Mutating a minibinder against a lipocalin-like protein

An acidic surface with a few nonpolar side chains poses a double problem. Carboxylates give up their water reluctantly, so a binder must cover the nonpolar groups without leaving buried charges unpaired. The site considered here, on a lipocalin-like domain-containing protein from Pseudomonadota, sets tryptophan, tyrosine, methionine and leucine among aspartates and glutamates, mostly in loops. All structures and binding outcomes below are computed estimates, and none has been measured.

Target sequence: MSANLFTGTWRIVWMSAWDQDYVDMEVPGHVTFETARSGRFQFGLVQGQMDCRRQGRRVDFTWEGADEGDEMSGRGIAEIVDGELHGHLYIHLGDYSAFRAVRRSVATDKDGTGL

Starting binder sequence: DERSRQLPQQIAKVVLRIARRLAAGTLSPAELAKLLKVARPLFVKWVDHNFGPEAARRAEAALNQ

In silico complex, binder last:
Amino acid sequence: MSANLFTGTWRIVWMSAWDQDYVDMEVPGHVTFETARSGRFQFGLVQGQMDCRRQGRRVDFTWEGADEGDEMSGRGIAEIVDGELHGHLYIHLGDYSAFRAVRRSVATDKDGTGL
Amino acid sequence: DERSRQLPQQIAKVVLRIARRLAAGTLSPAELAKLLKVARPLFVKWVDHNFGPEAARRAEAALNQ
Repeated sequence: MSANLFTGTWRIVWMSAWDQDYVDMEVPGHVTFETARSGRFQFGLVQGQMDCRRQGRRVDFTWEGADEGDEMSGRGIAEIVDGELHGHLYIHLGDYSAFRAVRRSVATDKDGTGL
Repeated sequence: DERSRQLPQQIAKVVLRIARRLAAGTLSPAELAKLLKVARPLFVKWVDHNFGPEAARRAEAALNQ
């Protein structure tokens, strides 16, 4: 049950630390859960790959990636609340942001690779 | 607030991306236009936060010339 709750692409619509124009500067900001244990995200120039652990309506993850050329890693959590993804993203030795995302509509996948 | 504290870093990141691409000779006109479209509203918001809405309106008008 919980494995299907997260799978797919979630469009980031708010982050507490960063403006939406920045979040979407390269591609629409998103979090994608690929398998029960894997996913990826991008906001701004930060791209991360997640190692996920699902626990009911909650997922905990560690991640690694880069901010353009600057290597980064961290952790986070996300939860499904009323059909929305509510999360917290931590950059190791760096910034923190809360985020909210909505499930991306399949019918709007005409401008790119599903974003 | 937290987002306001991050505006200079966000602006700096956009500027650094432009600068790196210029130095590398890999910045297309389309990419430059896209990055400037990101930088402008961030700057206007920064002006608003630090100097108020009237200054922000003037900044936005100047950038749209």

The binder meets the site with two helices. Every mutation is made in the binder, and each design is compared with the working design, the best one up to that point.

1. The first design puts tyrosine in place of Arg17, a first-helix residue that forms salt bridges with target Glu26 and Glu68 and rests against Leu45. Predicted binding is essentially unchanged, and the mutation is set aside. The tyrosine hydrogen-bonds to target Glu26 and lies against Met25, Leu45 and Glu68, so ring packing may make up for the lost ion pairs.

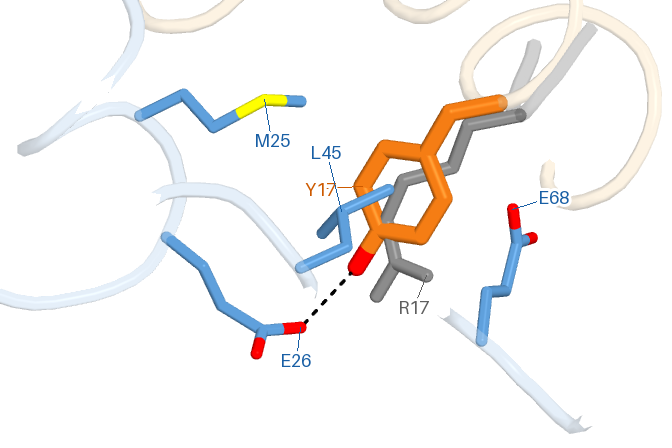
Tyrosine (orange) in place of Arg17 (gray), with target Met25, Glu26, Leu45 and Glu68 in blue. These views use one predicted model apiece and draw its polar contacts as dashes; the text goes by what most predictions agree on, which may be fewer bonds.

2. Asparagine goes in place of Arg3, which hydrogen-bonds to the backbone of target Met15 and touches Trp18 and Asp19 from the start of the first helix. The predicted effect is neutral, so arginine stays. Asn3 bonds to the target backbone at Ser16 and Trp18 and still touches Asp19, apparently an even exchange.

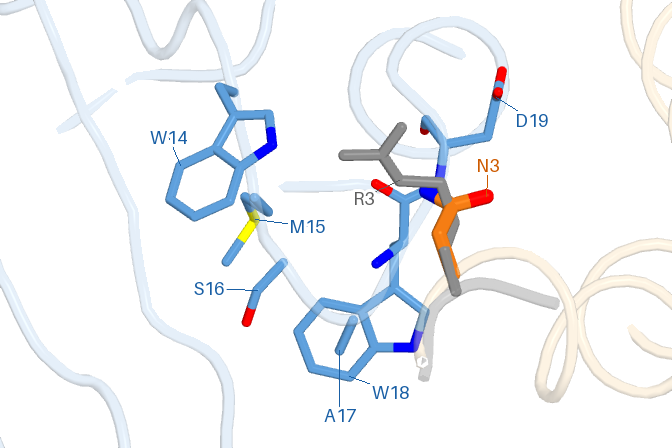
Asparagine in place of Arg3, with the target stretch from Trp14 to Asp19.

3. Isoleucine in place of Val14 enlarges a first-helix side chain that sits against target Met25. Computed binding goes down, and valine is kept. The model finds no reliable placement for this binder, which may mean that there is little spare room here.

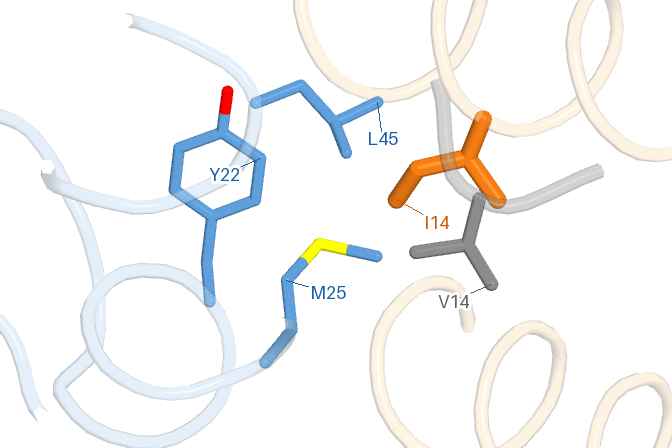
Isoleucine in place of Val14, with target Tyr22, Met25 and Leu45.

4. In the second helix, valine goes in place of Pro41, which only grazes target Asp21. Predicted binding is greatly improved, and this becomes the working design. Val41 now rests against Asp21. Binder Arg3 gains a salt bridge to target Asp19 and binder Arg17 reaches target Met25, while some packing on target Ala17, Trp18 and Asp19 is lost. Proline cannot donate a backbone hydrogen bond, so replacing it plausibly lets a more regular helix settle onto the site.

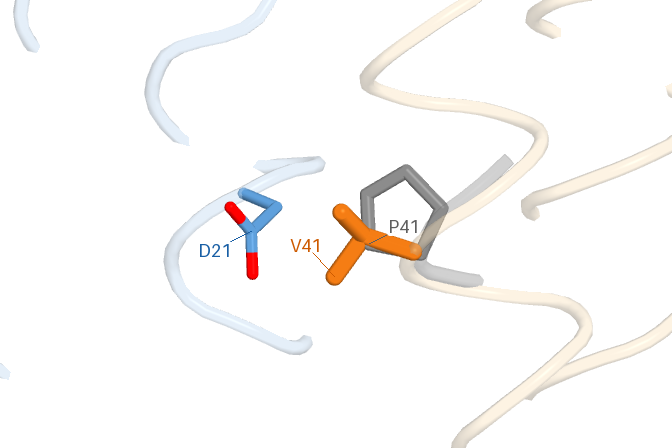
Valine in place of Pro41, with target Asp21.

5. This design has asparagine in place of Lys34, a second-helix residue that brushes target Asp24, Met25 and Glu26. Computed binding stays about level, and lysine remains. Asn34 just reaches Met25, and small gains and losses of contact along the binder's first helix seem to cancel.

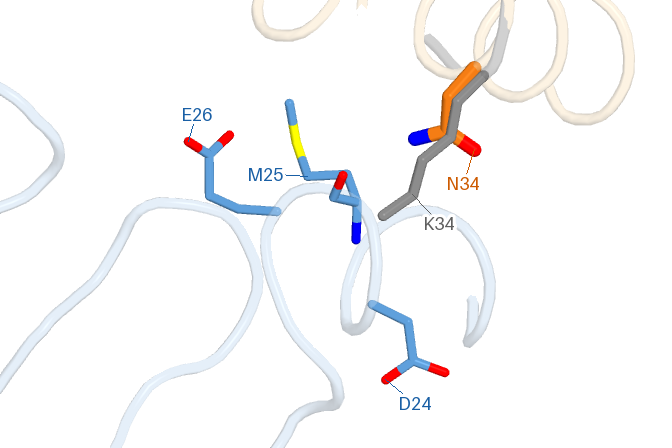
Asparagine in place of Lys34, with target Asp24, Met25 and Glu26.

6. Alanine goes in place of Pro8, a first-helix residue with no lasting contact with the target. The predicted effect is positive, and the mutation is carried forward. Alanine makes no lasting contact either, so the interface does not explain the gain. Its strong preference for helices may steady the segment that presents the binding residues.

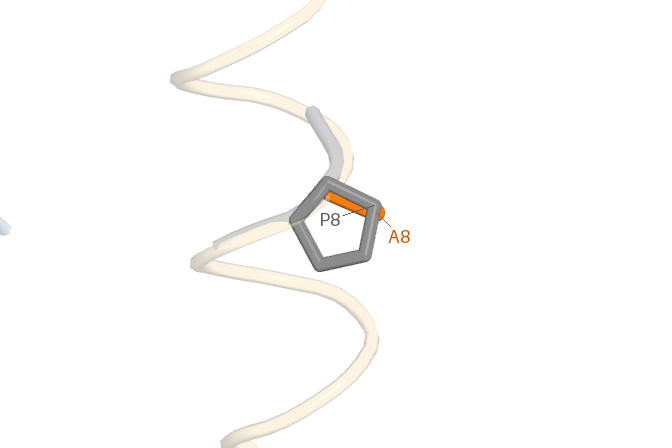
Alanine in place of Pro8, with no target residue near enough to draw.

7. Three mutations come together: tyrosine in place of Arg17, glutamine in place of Lys37 and lysine in place of Arg40. Arg17 pairs with target Glu26 and Glu68 and touches Met25 and Leu45, while the other two, in the second helix, have no regular target partner. The combination is predicted to boost binding and becomes the working design. Tyr17 lies against the same target residues and hydrogen-bonds to Glu26, and binder Gln37 and Lys40 remain unengaged. No single mutation can take the credit, particularly as tyrosine alone was neutral in the starting binder.

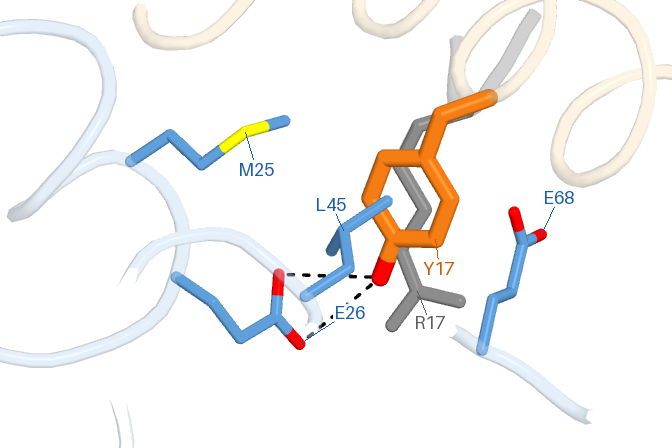
Tyrosine in place of Arg17, with target Met25, Glu26, Leu45 and Glu68.

8. Tyrosine goes in place of Gln10, which reaches from the first helix to lie against target Trp18 and Tyr22 and hydrogen-bond to the backbone of Asp19. Computed binding falls steeply, and glutamine stays. Tyr10 still touches Trp18 but bonds to target Asp95 instead. Binder Arg3 loses its salt bridge, and binder Gln6 and Lys13 lose packing. A rigid ring probably cannot reproduce the fit of a slender amide that reaches the backbone beside two aromatic residues.

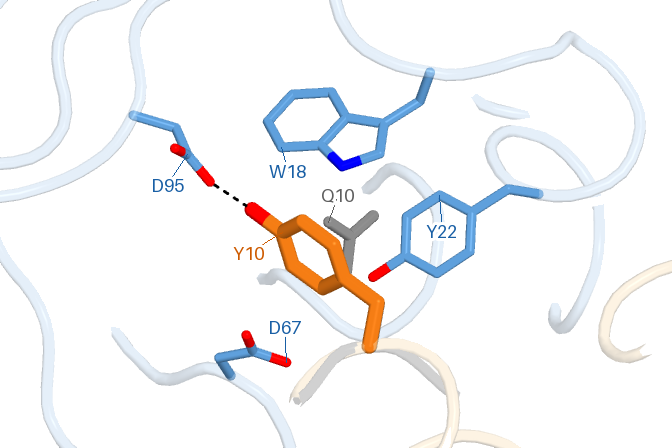
Tyrosine in place of Gln10, with the old binder laid onto the new pose and target Trp18, Tyr22, Asp67 and Asp95.

9. This design combines histidine in place of Arg3, phenylalanine in place of Gln10 and lysine in place of Val38. Arg3 pairs with target Asp19, Gln10 bonds to that residue's backbone, and Val38 touches target Asp21 and Met25 from the second helix. By the model it is far less likely to bind, and it is dropped. No dependable complex emerges. Phenylalanine cannot supply the amide's hydrogen bond, but either of the other mutations could also contribute.

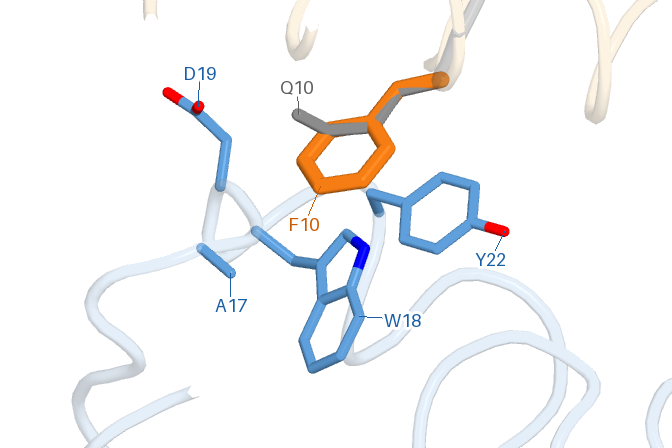
Phenylalanine in place of Gln10, with the variant laid onto the earlier pose and target Ala17, Trp18, Asp19 and Tyr22.

10. Tyrosine in place of Gln10 is joined by leucine in place of Lys34 and phenylalanine in place of Leu35. Gln10 sits against target Trp18 and Tyr22, Lys34 skims target Asp24 to Glu26, and Leu35 touches target Met25. Predicted binding is sharply reduced, and none is kept. The binder shifts, with Tyr10 again bonding to target Asp95 and binder Lys13 leaving target Tyr22 and gaining a salt bridge to Asp70. Phe35 stays on Met25, which Leu34 hardly reaches. The tyrosine could suffice to explain the loss, given design 8.

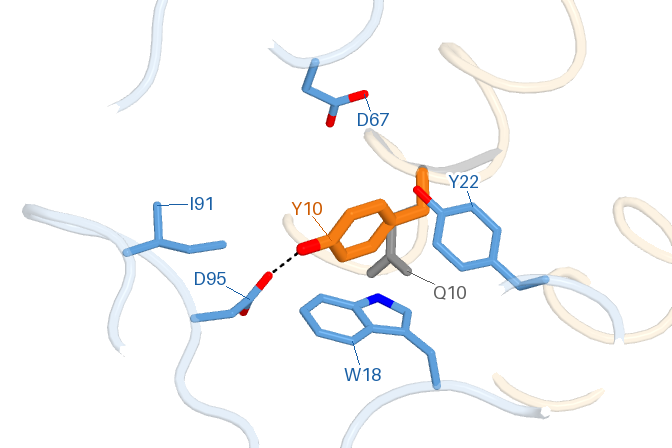
Tyrosine in place of Gln10, with the old binder laid onto the new pose and target Trp18, Tyr22, Asp67, Ile91 and Asp95.

11. Next come asparagine in place of Leu7, tryptophan in place of Val14 and leucine in place of Lys34. Val14 rests against target Tyr22 and Met25, whereas Leu7 only grazes target Asp19, and Lys34 the stretch around Met25. The predicted effect is strongly negative, and the working design stands. The binder cannot be placed with confidence. Crowding by tryptophan would fit the isoleucine result, though it is not isolated here.

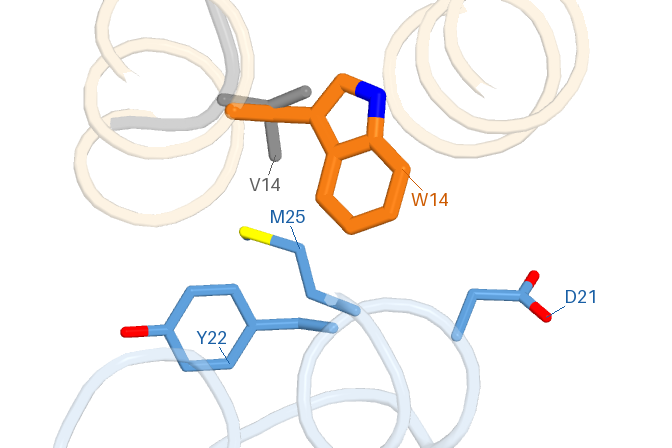
Tryptophan in place of Val14, with target Asp21, Tyr22 and Met25.

12. Isoleucine goes in place of Lys13, a first-helix residue that leans on target Tyr22 and forms a salt bridge with Asp67. The mutation is predicted to diminish binding and is not adopted. Ile13 keeps the Tyr22 contact but has no charge to offer Asp67, which points to the ion pair as the missing contribution.

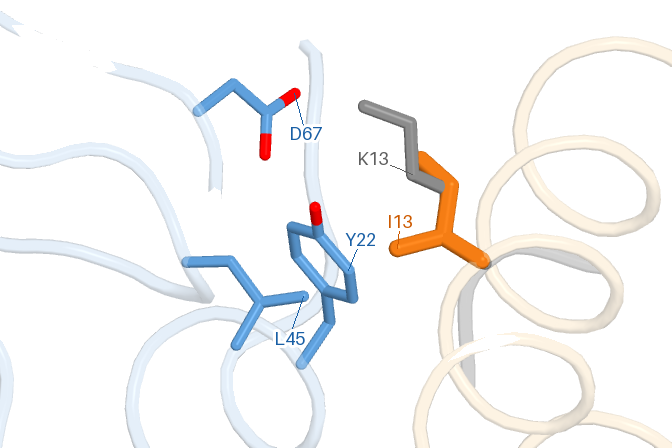
Isoleucine in place of Lys13, with target Tyr22, Leu45 and Asp67.

13. Histidine in place of Arg20 alters a first-helix residue that forms a salt bridge with target Glu68. Predicted binding is about the same, and arginine stays. His20 hydrogen-bonds to Glu68, and binder Lys45 gains packing against target Asp19. A hydrogen bond appears able to stand in for this ion pair.

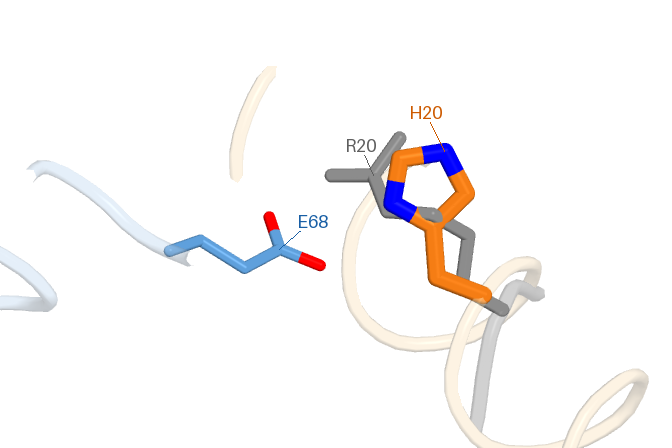
Histidine in place of Arg20, with target Glu68.

14. Alanine in place of Lys34 shortens the side chain that skims target Asp24, Met25 and Glu26. Computed binding hardly moves, and the working design is retained. Ala34 has no consistent target contact, suggesting, as asparagine did, that the lysine adds little.

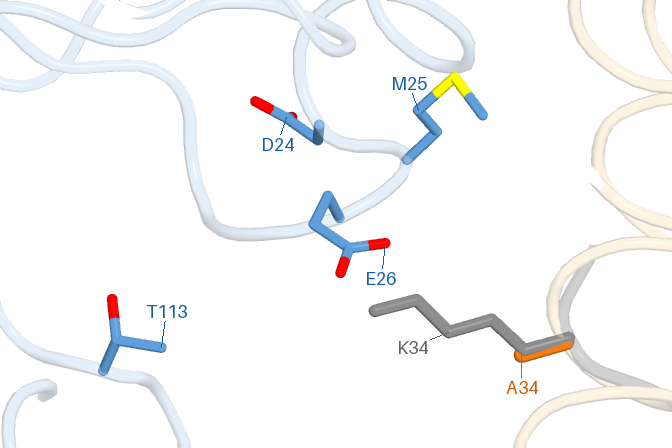
Alanine in place of Lys34, with target Asp24, Met25, Glu26 and Thr113.

15. This design carries arginine in place of Gln10, asparagine in place of Arg20 and tyrosine in place of Lys45. Gln10 bonds to the backbone of target Asp19, Arg20 pairs with target Glu68, and Lys45, in the second helix, bridges target Asp19 and Asp21. Predicted binding is greatly reduced, and the set is discarded. The binder docks differently: Arg10 pairs with target Glu26 and Asp67, Tyr45 bonds to the backbone of target Glu68, and Asn20 has no steady partner. Removing two links to Asp19 at once may release the original arrangement.

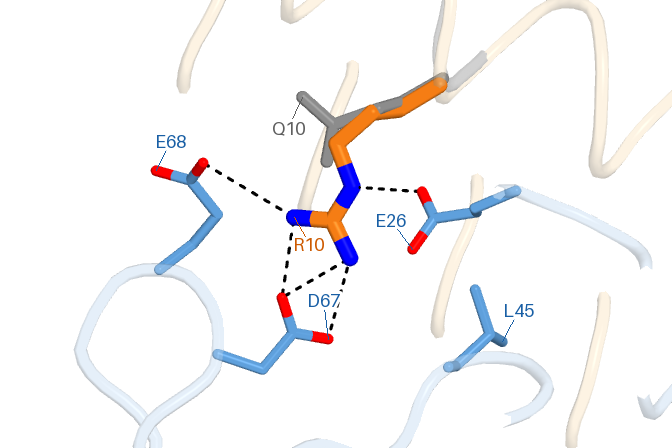
Arginine in place of Gln10, with the old binder laid onto the new pose and target Glu26, Leu45, Asp67 and Glu68.

16. Glutamate goes in place of Leu7, a first-helix residue in glancing contact with target Asp19. Computed binding drops a long way, and leucine is kept. Glu7 finds no stable partner, binder Arg3 loses its salt bridge to Asp19, and binder Val38 and Leu42 lose contact with target Asp21 and Tyr22, respectively. Repulsion between carboxylates is a likely cause, although leucine may also support the binder's own fold.

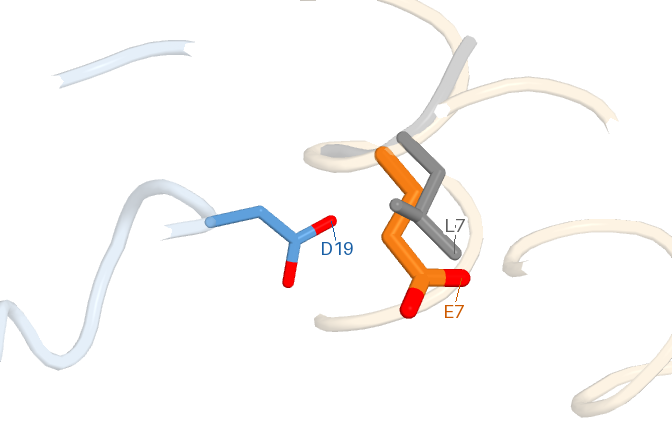
Glutamate in place of Leu7, with target Asp19.

17. Tyrosine in place of Gln10 now comes with lysine in place of Arg20 and arginine in place of Lys45. On the target, the old residues hold the Asp19 backbone, Glu68, and the Asp19 and Asp21 carboxylates, respectively. The model makes this design much less likely to bind, and it is set aside. Lys20 keeps Glu68 and Arg45 keeps only Asp19, while Tyr10 again turns to target Asp95. New bonds from binder Lys13 and Lys34 to target Asp70 and Asp24 evidently do not compensate, and the resemblance to design 8 implicates the tyrosine.

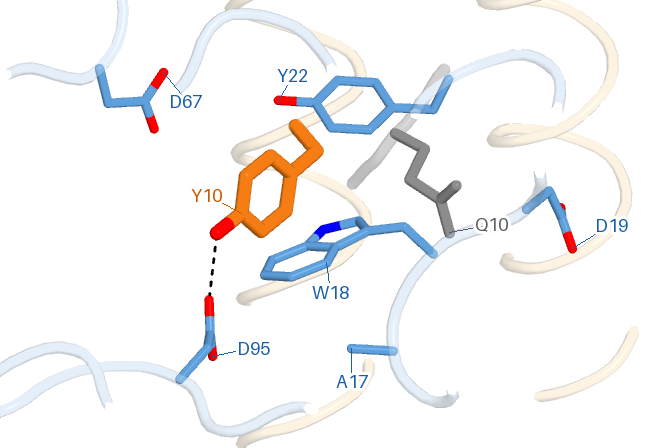
Tyrosine in place of Gln10, with target Ala17, Trp18, Asp19, Tyr22, Asp67 and Asp95.

18. Arginine goes in place of Gln6, which touches target Ala17 from the first helix. The predicted effect is neutral, and glutamine remains. Arg6 keeps that contact and adds a salt bridge to target Asp95, while binder Val38 loses touch with target Asp21. The new pair may only just repay the cost of ordering and desolvating the arginine.

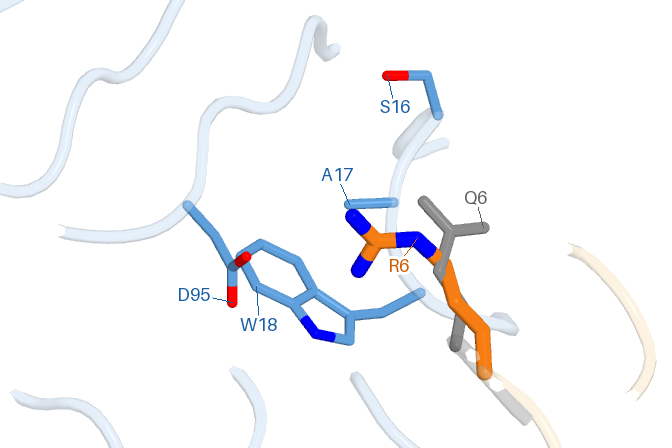
Arginine in place of Gln6, with target Ser16, Ala17, Trp18 and Asp95.

19. Glutamate in place of Arg21 reverses the charge of a first-helix residue that lightly touches target Glu26. Predicted binding is reduced, and arginine stays. Glu21 makes no lasting contact, binder Tyr17 loses its packing against Glu26, and binder Leu42 parts from target Tyr22. Repulsion from the acidic surface is again plausible, since it requires no direct contact.

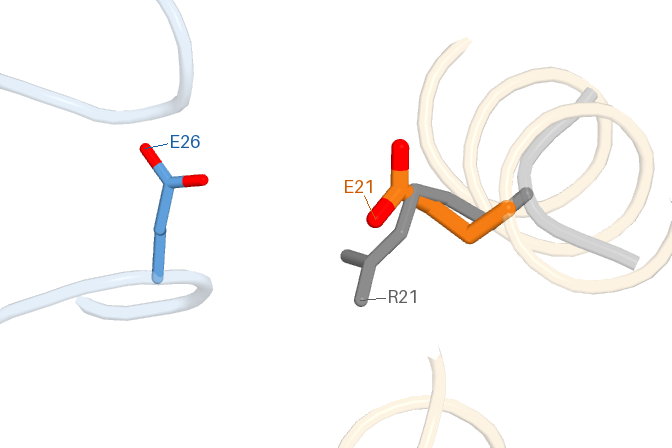
Glutamate in place of Arg21, with target Glu26.

The best overall is design 7, which differs from the starting binder by Ala8, Tyr17, Gln37, Lys40 and Val41. Its predicted binding is greatly improved over the start, and its interface is modelled with confidence.

Final binder sequence: DERSRQLAQQIAKVVLYIARRLAAGTLSPAELAKLLQVAKVLFVKWVDHNFGPEAARRAEAALNQ

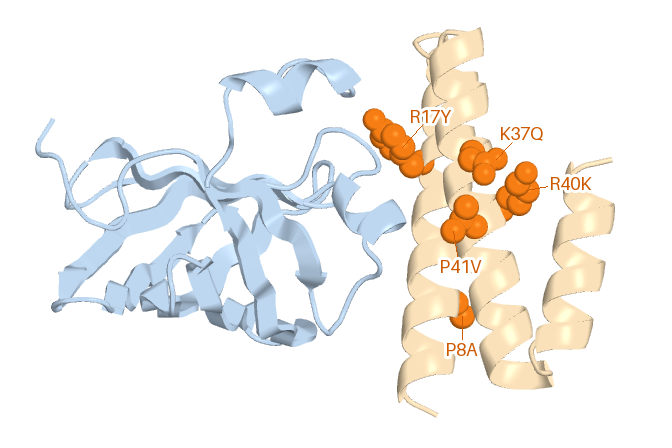
The whole final complex, with the target in pale blue, the binder in pale orange and the side chains that differ from the start as orange spheres.

For this target, the predictions favor a closely fitted center bordered by positive charge. At the center they favor glutamine at binder position 10, lying against target Trp18 and Tyr22 and bonding to the Asp19 backbone, and a small valine at position 14 against target Tyr22 and Met25. Every design with a larger residue at either position has lower computed binding. Binder Leu35, Val38, Val41 and Leu42 add nonpolar cover from target Asp19 to Met25, and position 17 accepts tyrosine or arginine, either of which combines packing with a bond to target Glu26.

Around this center, binder Lys13 pairs with target Asp67, Arg3 with Asp19, Lys45 with Asp19 and Asp21, and Arg20 with Glu68. The case for a positive charge is clearest at position 13. Positions 3 and 20 tolerate the hydrogen-bonding replacements tried singly, and positions 6 and 34 are also permissive. Finally, the predictions favor helices free of proline at positions 8 and 41, and disfavor glutamate at positions 7 and 21, even though both lie only at the fringe of the acidic site.